# Side-chain recognition between a nanobody and DsrE

The target is the bacterial sulfur reduction protein DsrE: MKILHLLAAPPRTPSSTQFWQTVQEELGSGKTVSAYLLHEGASALLDPRLAKVVGQGLRLFACPRAVDSFAPQATVELVLGGPGLLAELIERSDSIESYNPS

The starting binder is a nanobody (VHH) of 122 residues: QVQLQESGGGLVQPGGSLRLSCAASGFSISPYTMSWVRQAPGEGREWVSSIKSDGITKYYDDSVKGRFTIARDNVKNTLYLLMDSLKSDDTAVYYCTTYAPIEGTDFYYLVWGQGTQVTVSS

Here is the predicted structure of the unmutated complex.
Amino acid sequence: MKILHLLAAPPRTPSSTQFWQTVQEELGSGKTVSAYLLHEGASALLDPRLAKVVGQGLRLFACPRAVDSFAPQATVELVLGGPGLLAELIERSDSIESYNPS
Amino acid sequence: QVQLQESGGGLVQPGGSLRLSCAASGFSISPYTMSWVRQAPGEGREWVSSIKSDGITKYYDDSVKGRFTIARDNVKNTLYLLMDSLKSDDTAVYYCTTYAPIEGTDFYYLVWGQGTQVTVSS
Repeated sequence: MKILHLLAAPPRTPSSTQFWQTVQEELGSGKTVSAYLLHEGASALLDPRLAKVVGQGLRLFACPRAVDSFAPQATVELVLGGPGLLAELIERSDSIESYNPS
Repeated sequence: QVQLQESGGGLVQPGGSLRLSCAASGFSISPYTMSWVRQAPGEGREWVSSIKSDGITKYYDDSVKGRFTIARDNVKNTLYLLMDSLKSDDTAVYYCTTYAPIEGTDFYYLVWGQGTQVTVSS
């Protein structure tokens, strides 16, 4: 089962908190977990928790415009991609969860 | 071919100044945020500063804030780092970096320069 999480919520919101909790629980149960960061969700690249979940197997992707706008200081080794990458991730996933600012 | 090439490093005494340059070729820096990252011997890479495409919005690590100034010249396709009040802790190889597009795709990858050595010693 392949799960895709779409994170658009900024840090310190209920949606962002739910994202971190859910991803950690799913990785702990051995599920295949991916995240696509967009909008204010790109600020997760600056979160110290990120290295841990990536080390646990999280497959991480992000929108290049979101990174430029909300995490310009990030120098994380990952591939960025726009709508084409997102569409491919959606098509390959069995379930999708979204985490929006409101 | 996408390339970043740093220059301007050298040996300087504590309290001294240096200006680093990063010349980009094979792409325009104009639309992209540009960053400086440094690596001291035996240590991981440390982010130093970033500047957005507007040339006005700038970010600095707390350890360099007030001493370093990042700037860009989009016409010359060049990024700068002006370093003042240098300390021995600033000794490192300095790299410029950016997320640049892979030609023929909608993917971006992190491009690094080859680095320039800055040594601050008494």

The site of interest on DsrE centres on a loop from Pro72 to Leu78 and the strand that follows it, Val79 to Gly81. Helices contribute Pro64, Asp68 and Leu85. Residues are numbered sequentially along each chain, without an antibody numbering scheme.

All structures and binding effects described here are computed predictions, not measurements. Each candidate carries one mutation and is compared with its parent, the best design up to that point.

## Tyr99→Phe

Tyr99→Phe removes a hydroxyl from the binder's CDR3, and the candidate is predicted to bind worse. Neither it nor the starting design can be placed reliably on DsrE, so no particular contact accounts for the loss.

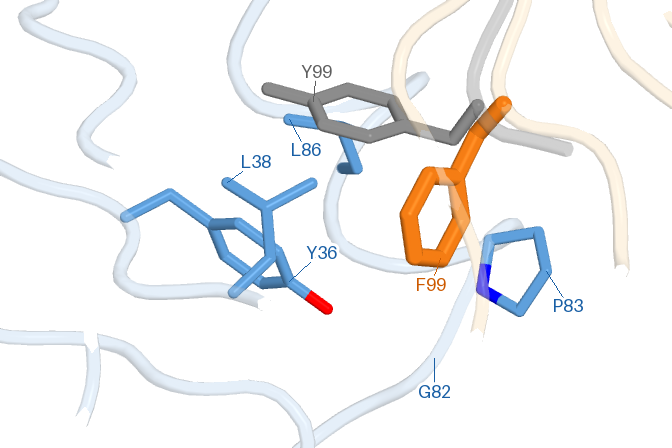
Tyr99→Phe, with the parent overlaid on the candidate's pose, showing the old side chain in gray, the new one in orange and target Tyr36, Leu38, Gly82, Pro83 and Leu86 in blue. Only one of the repeated predictions is pictured each time, with dashes for its possible hydrogen bonds; the text counts only contacts that most of the models share.

## Ser50→Val

With Ser50→Val in CDR2, predicted binding is worse. A small polar side chain becomes branched and hydrophobic, but the binding geometry is too uncertain to show why this matters.

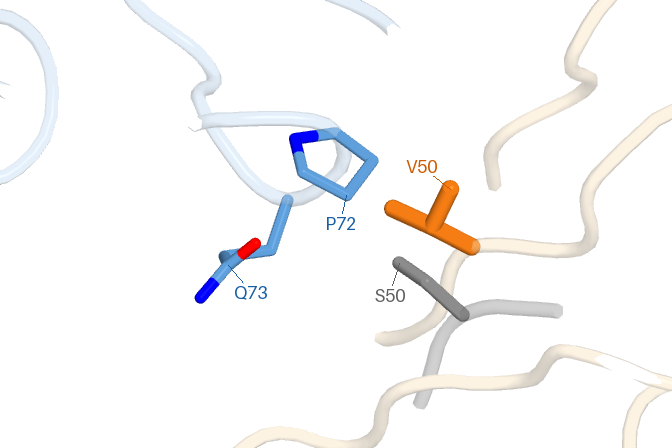
Ser50→Val beside target Pro72 and Gln73.

## Tyr59→Gly

The CDR2 mutation Tyr59→Gly gives a candidate predicted to bind worse. Glycine removes an aromatic surface and loosens the backbone. Either could be costly, though neither design has a dependable pose to judge from.

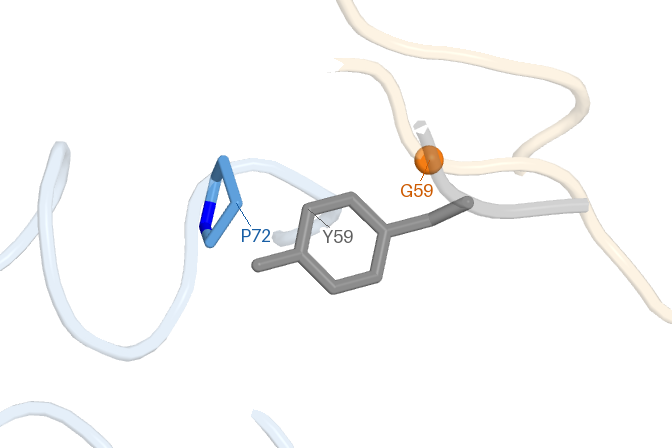
Tyr59→Gly beside target Pro72.

## Ser35→Trp

Ser35→Trp, in CDR1, is predicted to weaken binding. The indole may need more room than this position offers, but the placement of the binder remains unresolved.

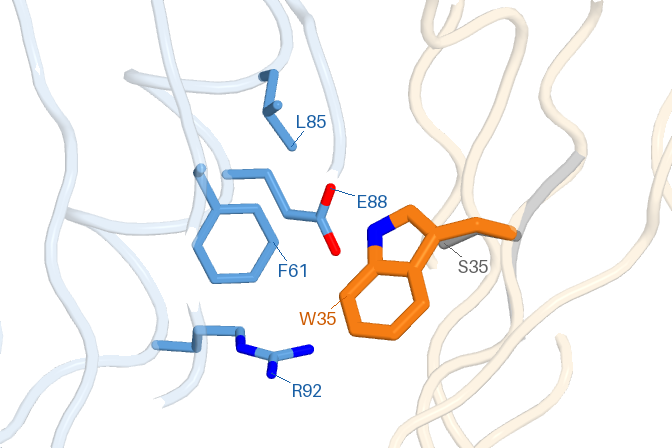
Ser35→Trp, with the parent overlaid on the candidate's pose, near target Phe61, Leu85, Glu88 and Arg92.

## Leu110→Ile

The candidate carrying Leu110→Ile in CDR3 is predicted to bind worse. The side chain keeps its size while its branch moves closer to the backbone. No trustworthy contacts are available to explain the effect.

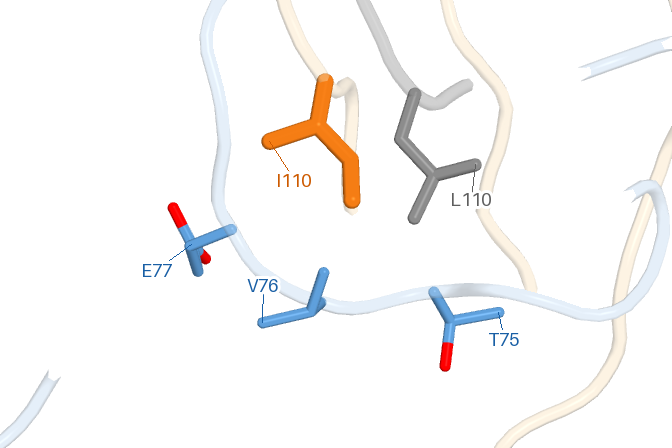
Leu110→Ile with target Thr75, Val76 and Glu77.

## Lys52→Tyr

Lys52→Tyr exchanges a flexible cation in CDR2 for a neutral ring, and predicted binding worsens. With both poses uncertain, the cause stays open. The starting design is still the parent.

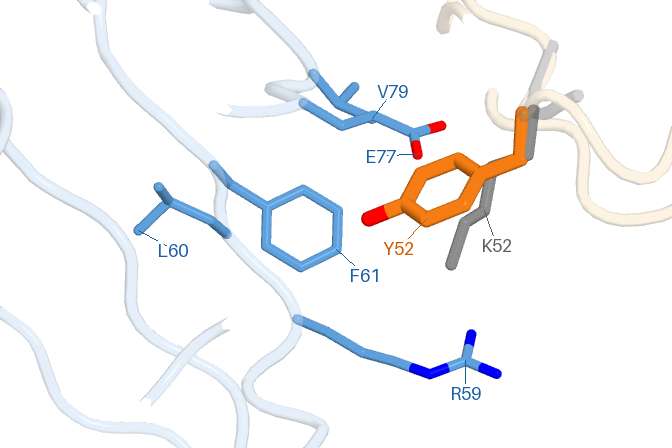
Lys52→Tyr, with the parent overlaid on the candidate's pose, near target Arg59, Leu60, Phe61, Glu77 and Val79.

## Tyr109→Arg

With Tyr109→Arg in CDR3, the nanobody is predicted to bind far better, and this candidate becomes the parent. The complex now has a credible geometry, yet Arg109 only grazes target Leu78, too little to explain so large a gain. The effect may be indirect, perhaps through the conformation of CDR3 or an attraction to the acidic residues of the site.

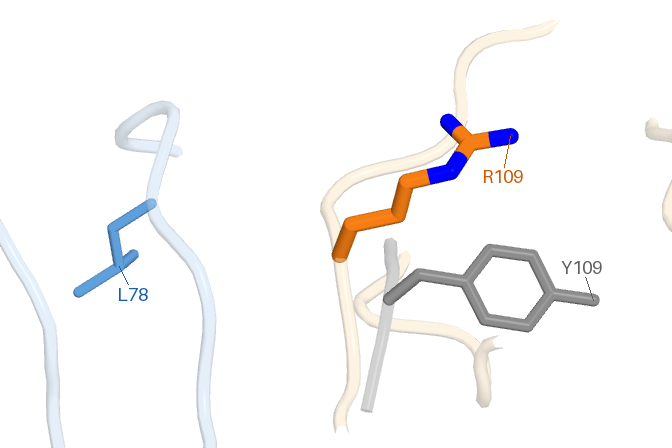
Tyr109→Arg beside target Leu78.

## Thr97→His

Thr97→His, at the base of CDR3, is predicted to make binding far worse. In the parent, Thr97 rests against target Thr75, whereas the candidate has no well-defined pose. The imidazole is probably too bulky for a place that a small side chain fills.

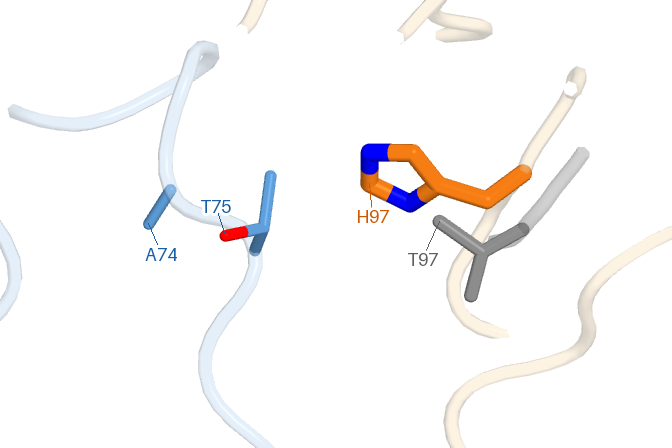
Thr97→His with target Ala74 and Thr75.

## Tyr99→Met

The Tyr99→Met candidate is predicted to bind far worse. Binder Tyr99 hydrogen-bonds to the backbone of target Val76 and lies against target Leu78 and Leu80. With methionine, the placement of the binder becomes uncertain. Hydrophobicity alone seems a poor substitute for a rigid ring tipped with a hydroxyl.

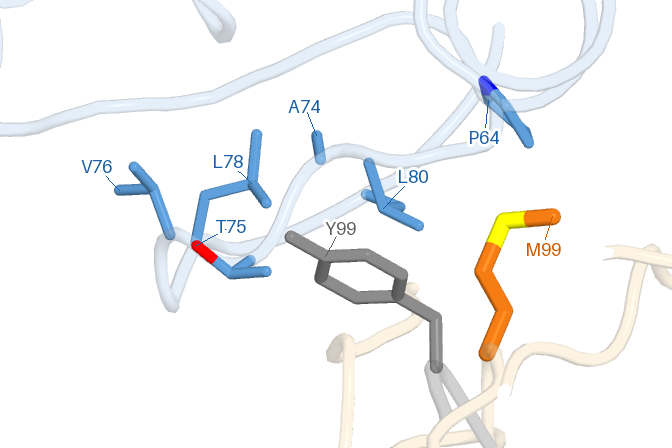
Tyr99→Met among target residues including Val76, Leu78 and Leu80.

## Ser35→Gln

Ser35→Gln leaves predicted binding about the same. Serine only brushes target Thr75, while the longer glutamine reaches target Gln73 and hydrogen-bonds to the backbone of Ala74. Binder Ser50 also gains a hydrogen bond to the backbone of target Pro72, and binder Tyr99 meets target Val67.

In exchange, binder Val37 leaves target Thr75, and binder Lys52 loses both its salt bridge with target Asp68 and its hydrogen bond to that residue's backbone. Gains and losses appear to cancel, and the parent keeps Ser35.

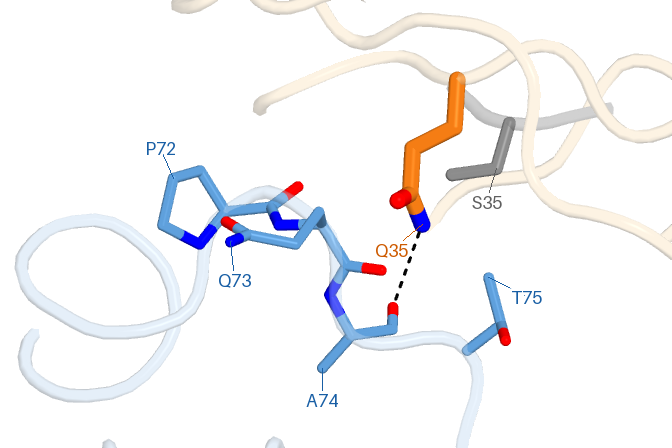
Ser35→Gln with target Pro72, Gln73, Ala74 and Thr75.

## Tyr108→Gly

After Tyr108→Gly in CDR3, predicted binding is far worse. The tyrosine lies against target Pro64 and Leu80, and its main chain hydrogen-bonds to that of Leu80. Glycine keeps the hydrogen bond but loses the packing, which suggests that backbone pairing needs a side chain's support here.

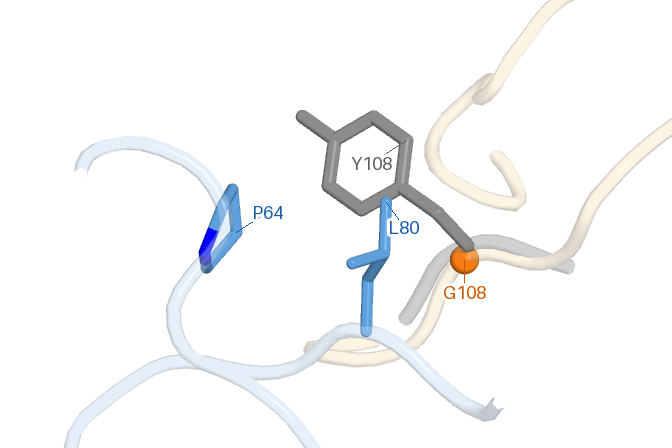
Tyr108→Gly with target Pro64 and Leu80.

## Leu110→Met

Leu110→Met yields a candidate predicted to bind far worse. Methionine retains leucine's contacts with target Thr75 and Glu77 and adds Val76, but binder Thr97 loses its contact with Thr75. The longer chain may disturb the fit around that threonine, although the contacts hardly explain a penalty this large.

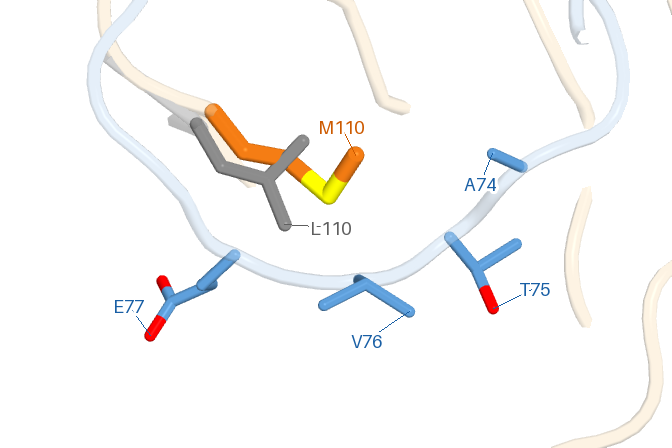
Leu110→Met with target Ala74, Thr75, Val76 and Glu77.

## Tyr108→Glu

With Tyr108→Glu, the nanobody is predicted to bind far worse. The ring that covers target Pro64 and Leu80 is gone, and the binder no longer settles into a reliable pose. A carboxylate suits that nonpolar surface poorly and may also be repelled by target Asp68.

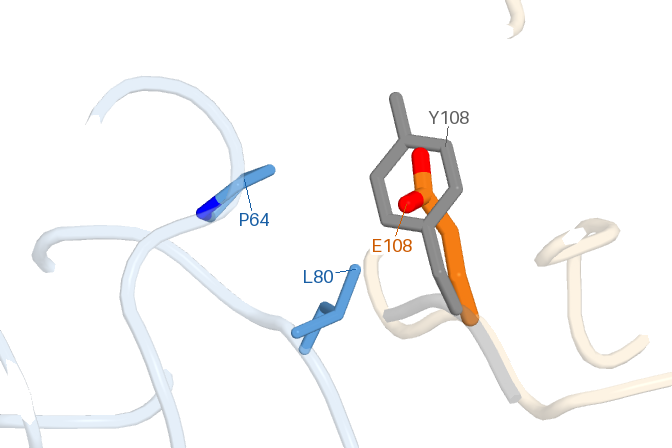
Tyr108→Glu with target Pro64 and Leu80.

## Arg109→Phe

Arg109→Phe is predicted to weaken binding. Arginine's glancing contact with target Leu78 disappears, and phenylalanine finds no consistent partner on DsrE. Both aromatic residues seen here fare worse than arginine, so charge or flexibility may count for more than direct contact.

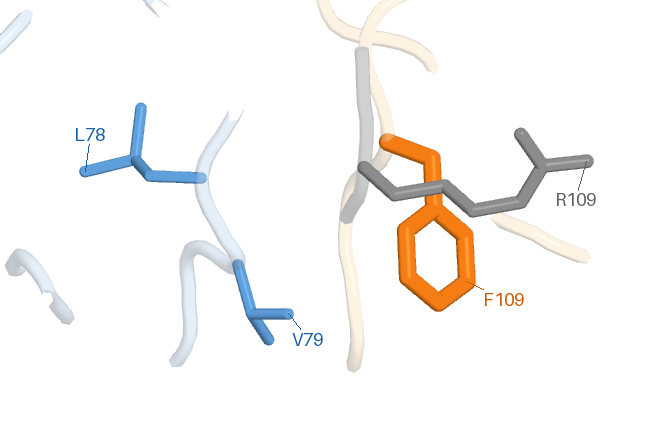
Arg109→Phe near target Leu78 and Val79.

## Tyr99→Trp

The candidate with Tyr99→Trp is predicted to bind far worse. Tyrosine's fit against target Val76, Leu78 and Leu80 gives way to an uncertain pose. The larger indole probably cannot reproduce both the packing and the hydrogen bond, a combination that methionine and phenylalanine also cannot supply.

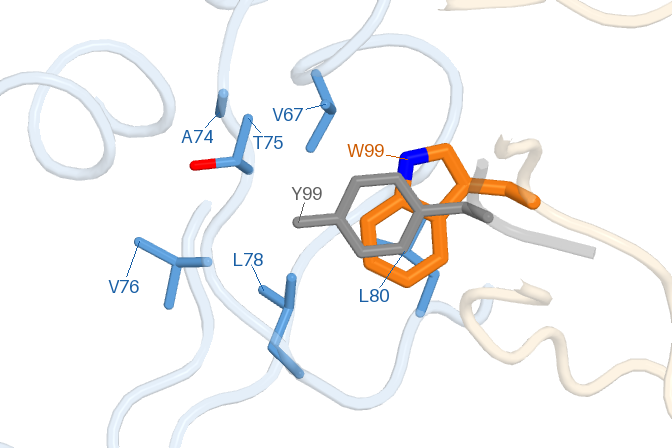
Tyr99→Trp among target residues including Val67, Val76, Leu78 and Leu80.

## Leu110→Arg

For Leu110→Arg, the prediction is worse binding. Arginine stays in contact with target Thr75 and Glu77 and adds a hydrogen bond to the backbone of Ala74. As with methionine, however, binder Thr97 parts from target Thr75. Together with the earlier isoleucine result, this suggests that leucine's particular shape matters.

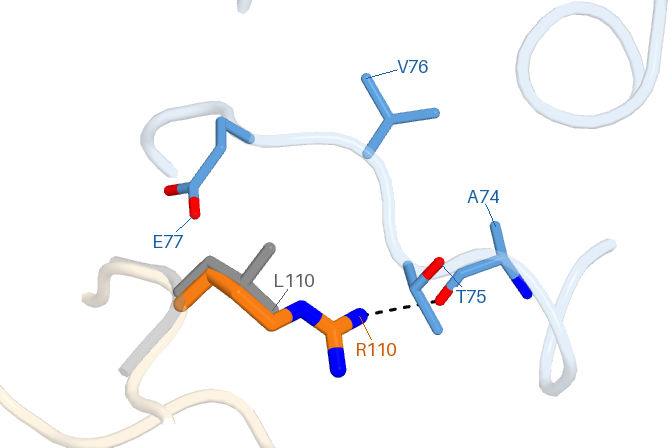
Leu110→Arg with target Ala74, Thr75, Val76 and Glu77.

## Tyr108→Arg

The Tyr108→Arg candidate is predicted to bind better and becomes the parent, with Arg109 retained. Arg108 gives up the contact with target Pro64, preserves both the packing and the main-chain hydrogen bond with Leu80, and forms a salt bridge with Asp68. Binder Thr33 and Lys52 meanwhile lose their polar interactions with that aspartate.

Arginine plausibly suits this position because its aliphatic stem covers the leucine while its charged tip reaches the acid. Glycine offers neither feature, and glutamate has the opposite charge.

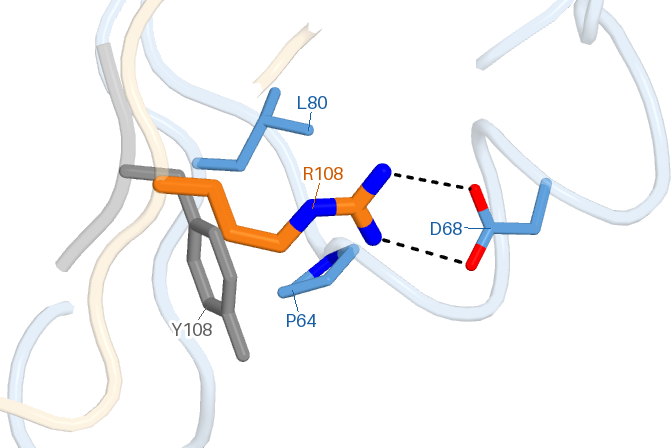
Tyr108→Arg with target Pro64, Asp68 and Leu80.

## Thr57→Ser

Thr57→Ser, in CDR2, makes essentially no difference to predicted binding and is not carried forward. Neither side chain has a lasting contact with DsrE. Elsewhere, binder Lys52 regains its hydrogen bond to the backbone of target Asp68, while binder Arg108 loses its salt bridge. The partners of Asp68 thus appear exchangeable, and that bridge may not be the whole reason for arginine's advantage.

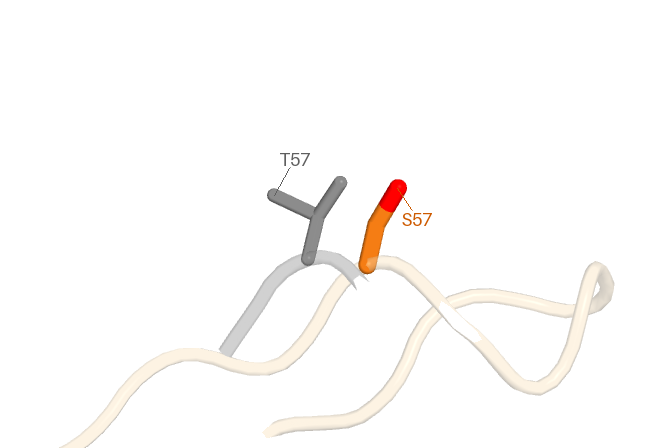
Thr57→Ser, with no target residue near enough to be drawn.

## The resulting design

The best design of the series combines Tyr109→Arg and Tyr108→Arg: QVQLQESGGGLVQPGGSLRLSCAASGFSISPYTMSWVRQAPGEGREWVSSIKSDGITKYYDDSVKGRFTIARDNVKNTLYLLMDSLKSDDTAVYYCTTYAPIEGTDFRRLVWGQGTQVTVSS

It is predicted to bind far better than the starting nanobody, and its interface is modelled with moderate confidence.

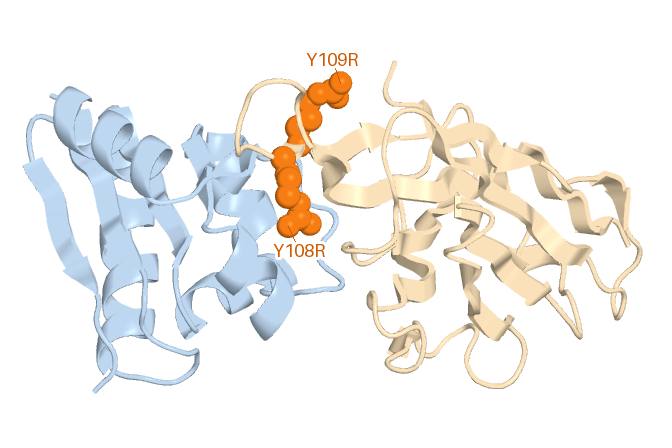
The whole final complex, with DsrE in pale blue, the nanobody in pale orange and the side chains from Tyr108→Arg and Tyr109→Arg as orange spheres.

## What DsrE asks of a binder

The predictions favor an interface carried by CDR3 along the target's loop and strand. Binder position 99 is best served by tyrosine, which joins a hydrogen bond to the target Val76 backbone with packing against Leu78 and Leu80. At binder position 108, they favor a side chain that covers target Leu80, with arginine, which can also reach Asp68, ahead of tyrosine. Arginine is preferred at 109 too, although it makes little direct contact.

Around target Thr75, the models favor a compact threonine at binder position 97 and leucine at 110, accompanied by framework Val37. Binder Thr33, Trp47, Ser50, Lys52 and Tyr59 together cradle target Pro72 and Gln73. Binder Phe107 meets target Val79 and Leu85, and binder Trp112 hydrogen-bonds to target Glu77, though no candidate tests either position.

The changes to avoid, by these predictions, are extra bulk at 97, replacement of the phenol at 99, glycine or an acid at 108, an aromatic ring at 109, and a longer or differently branched chain at 110. An added contact is no guarantee of better predicted binding, because at positions 35 and 110 it comes with the loss of contacts elsewhere.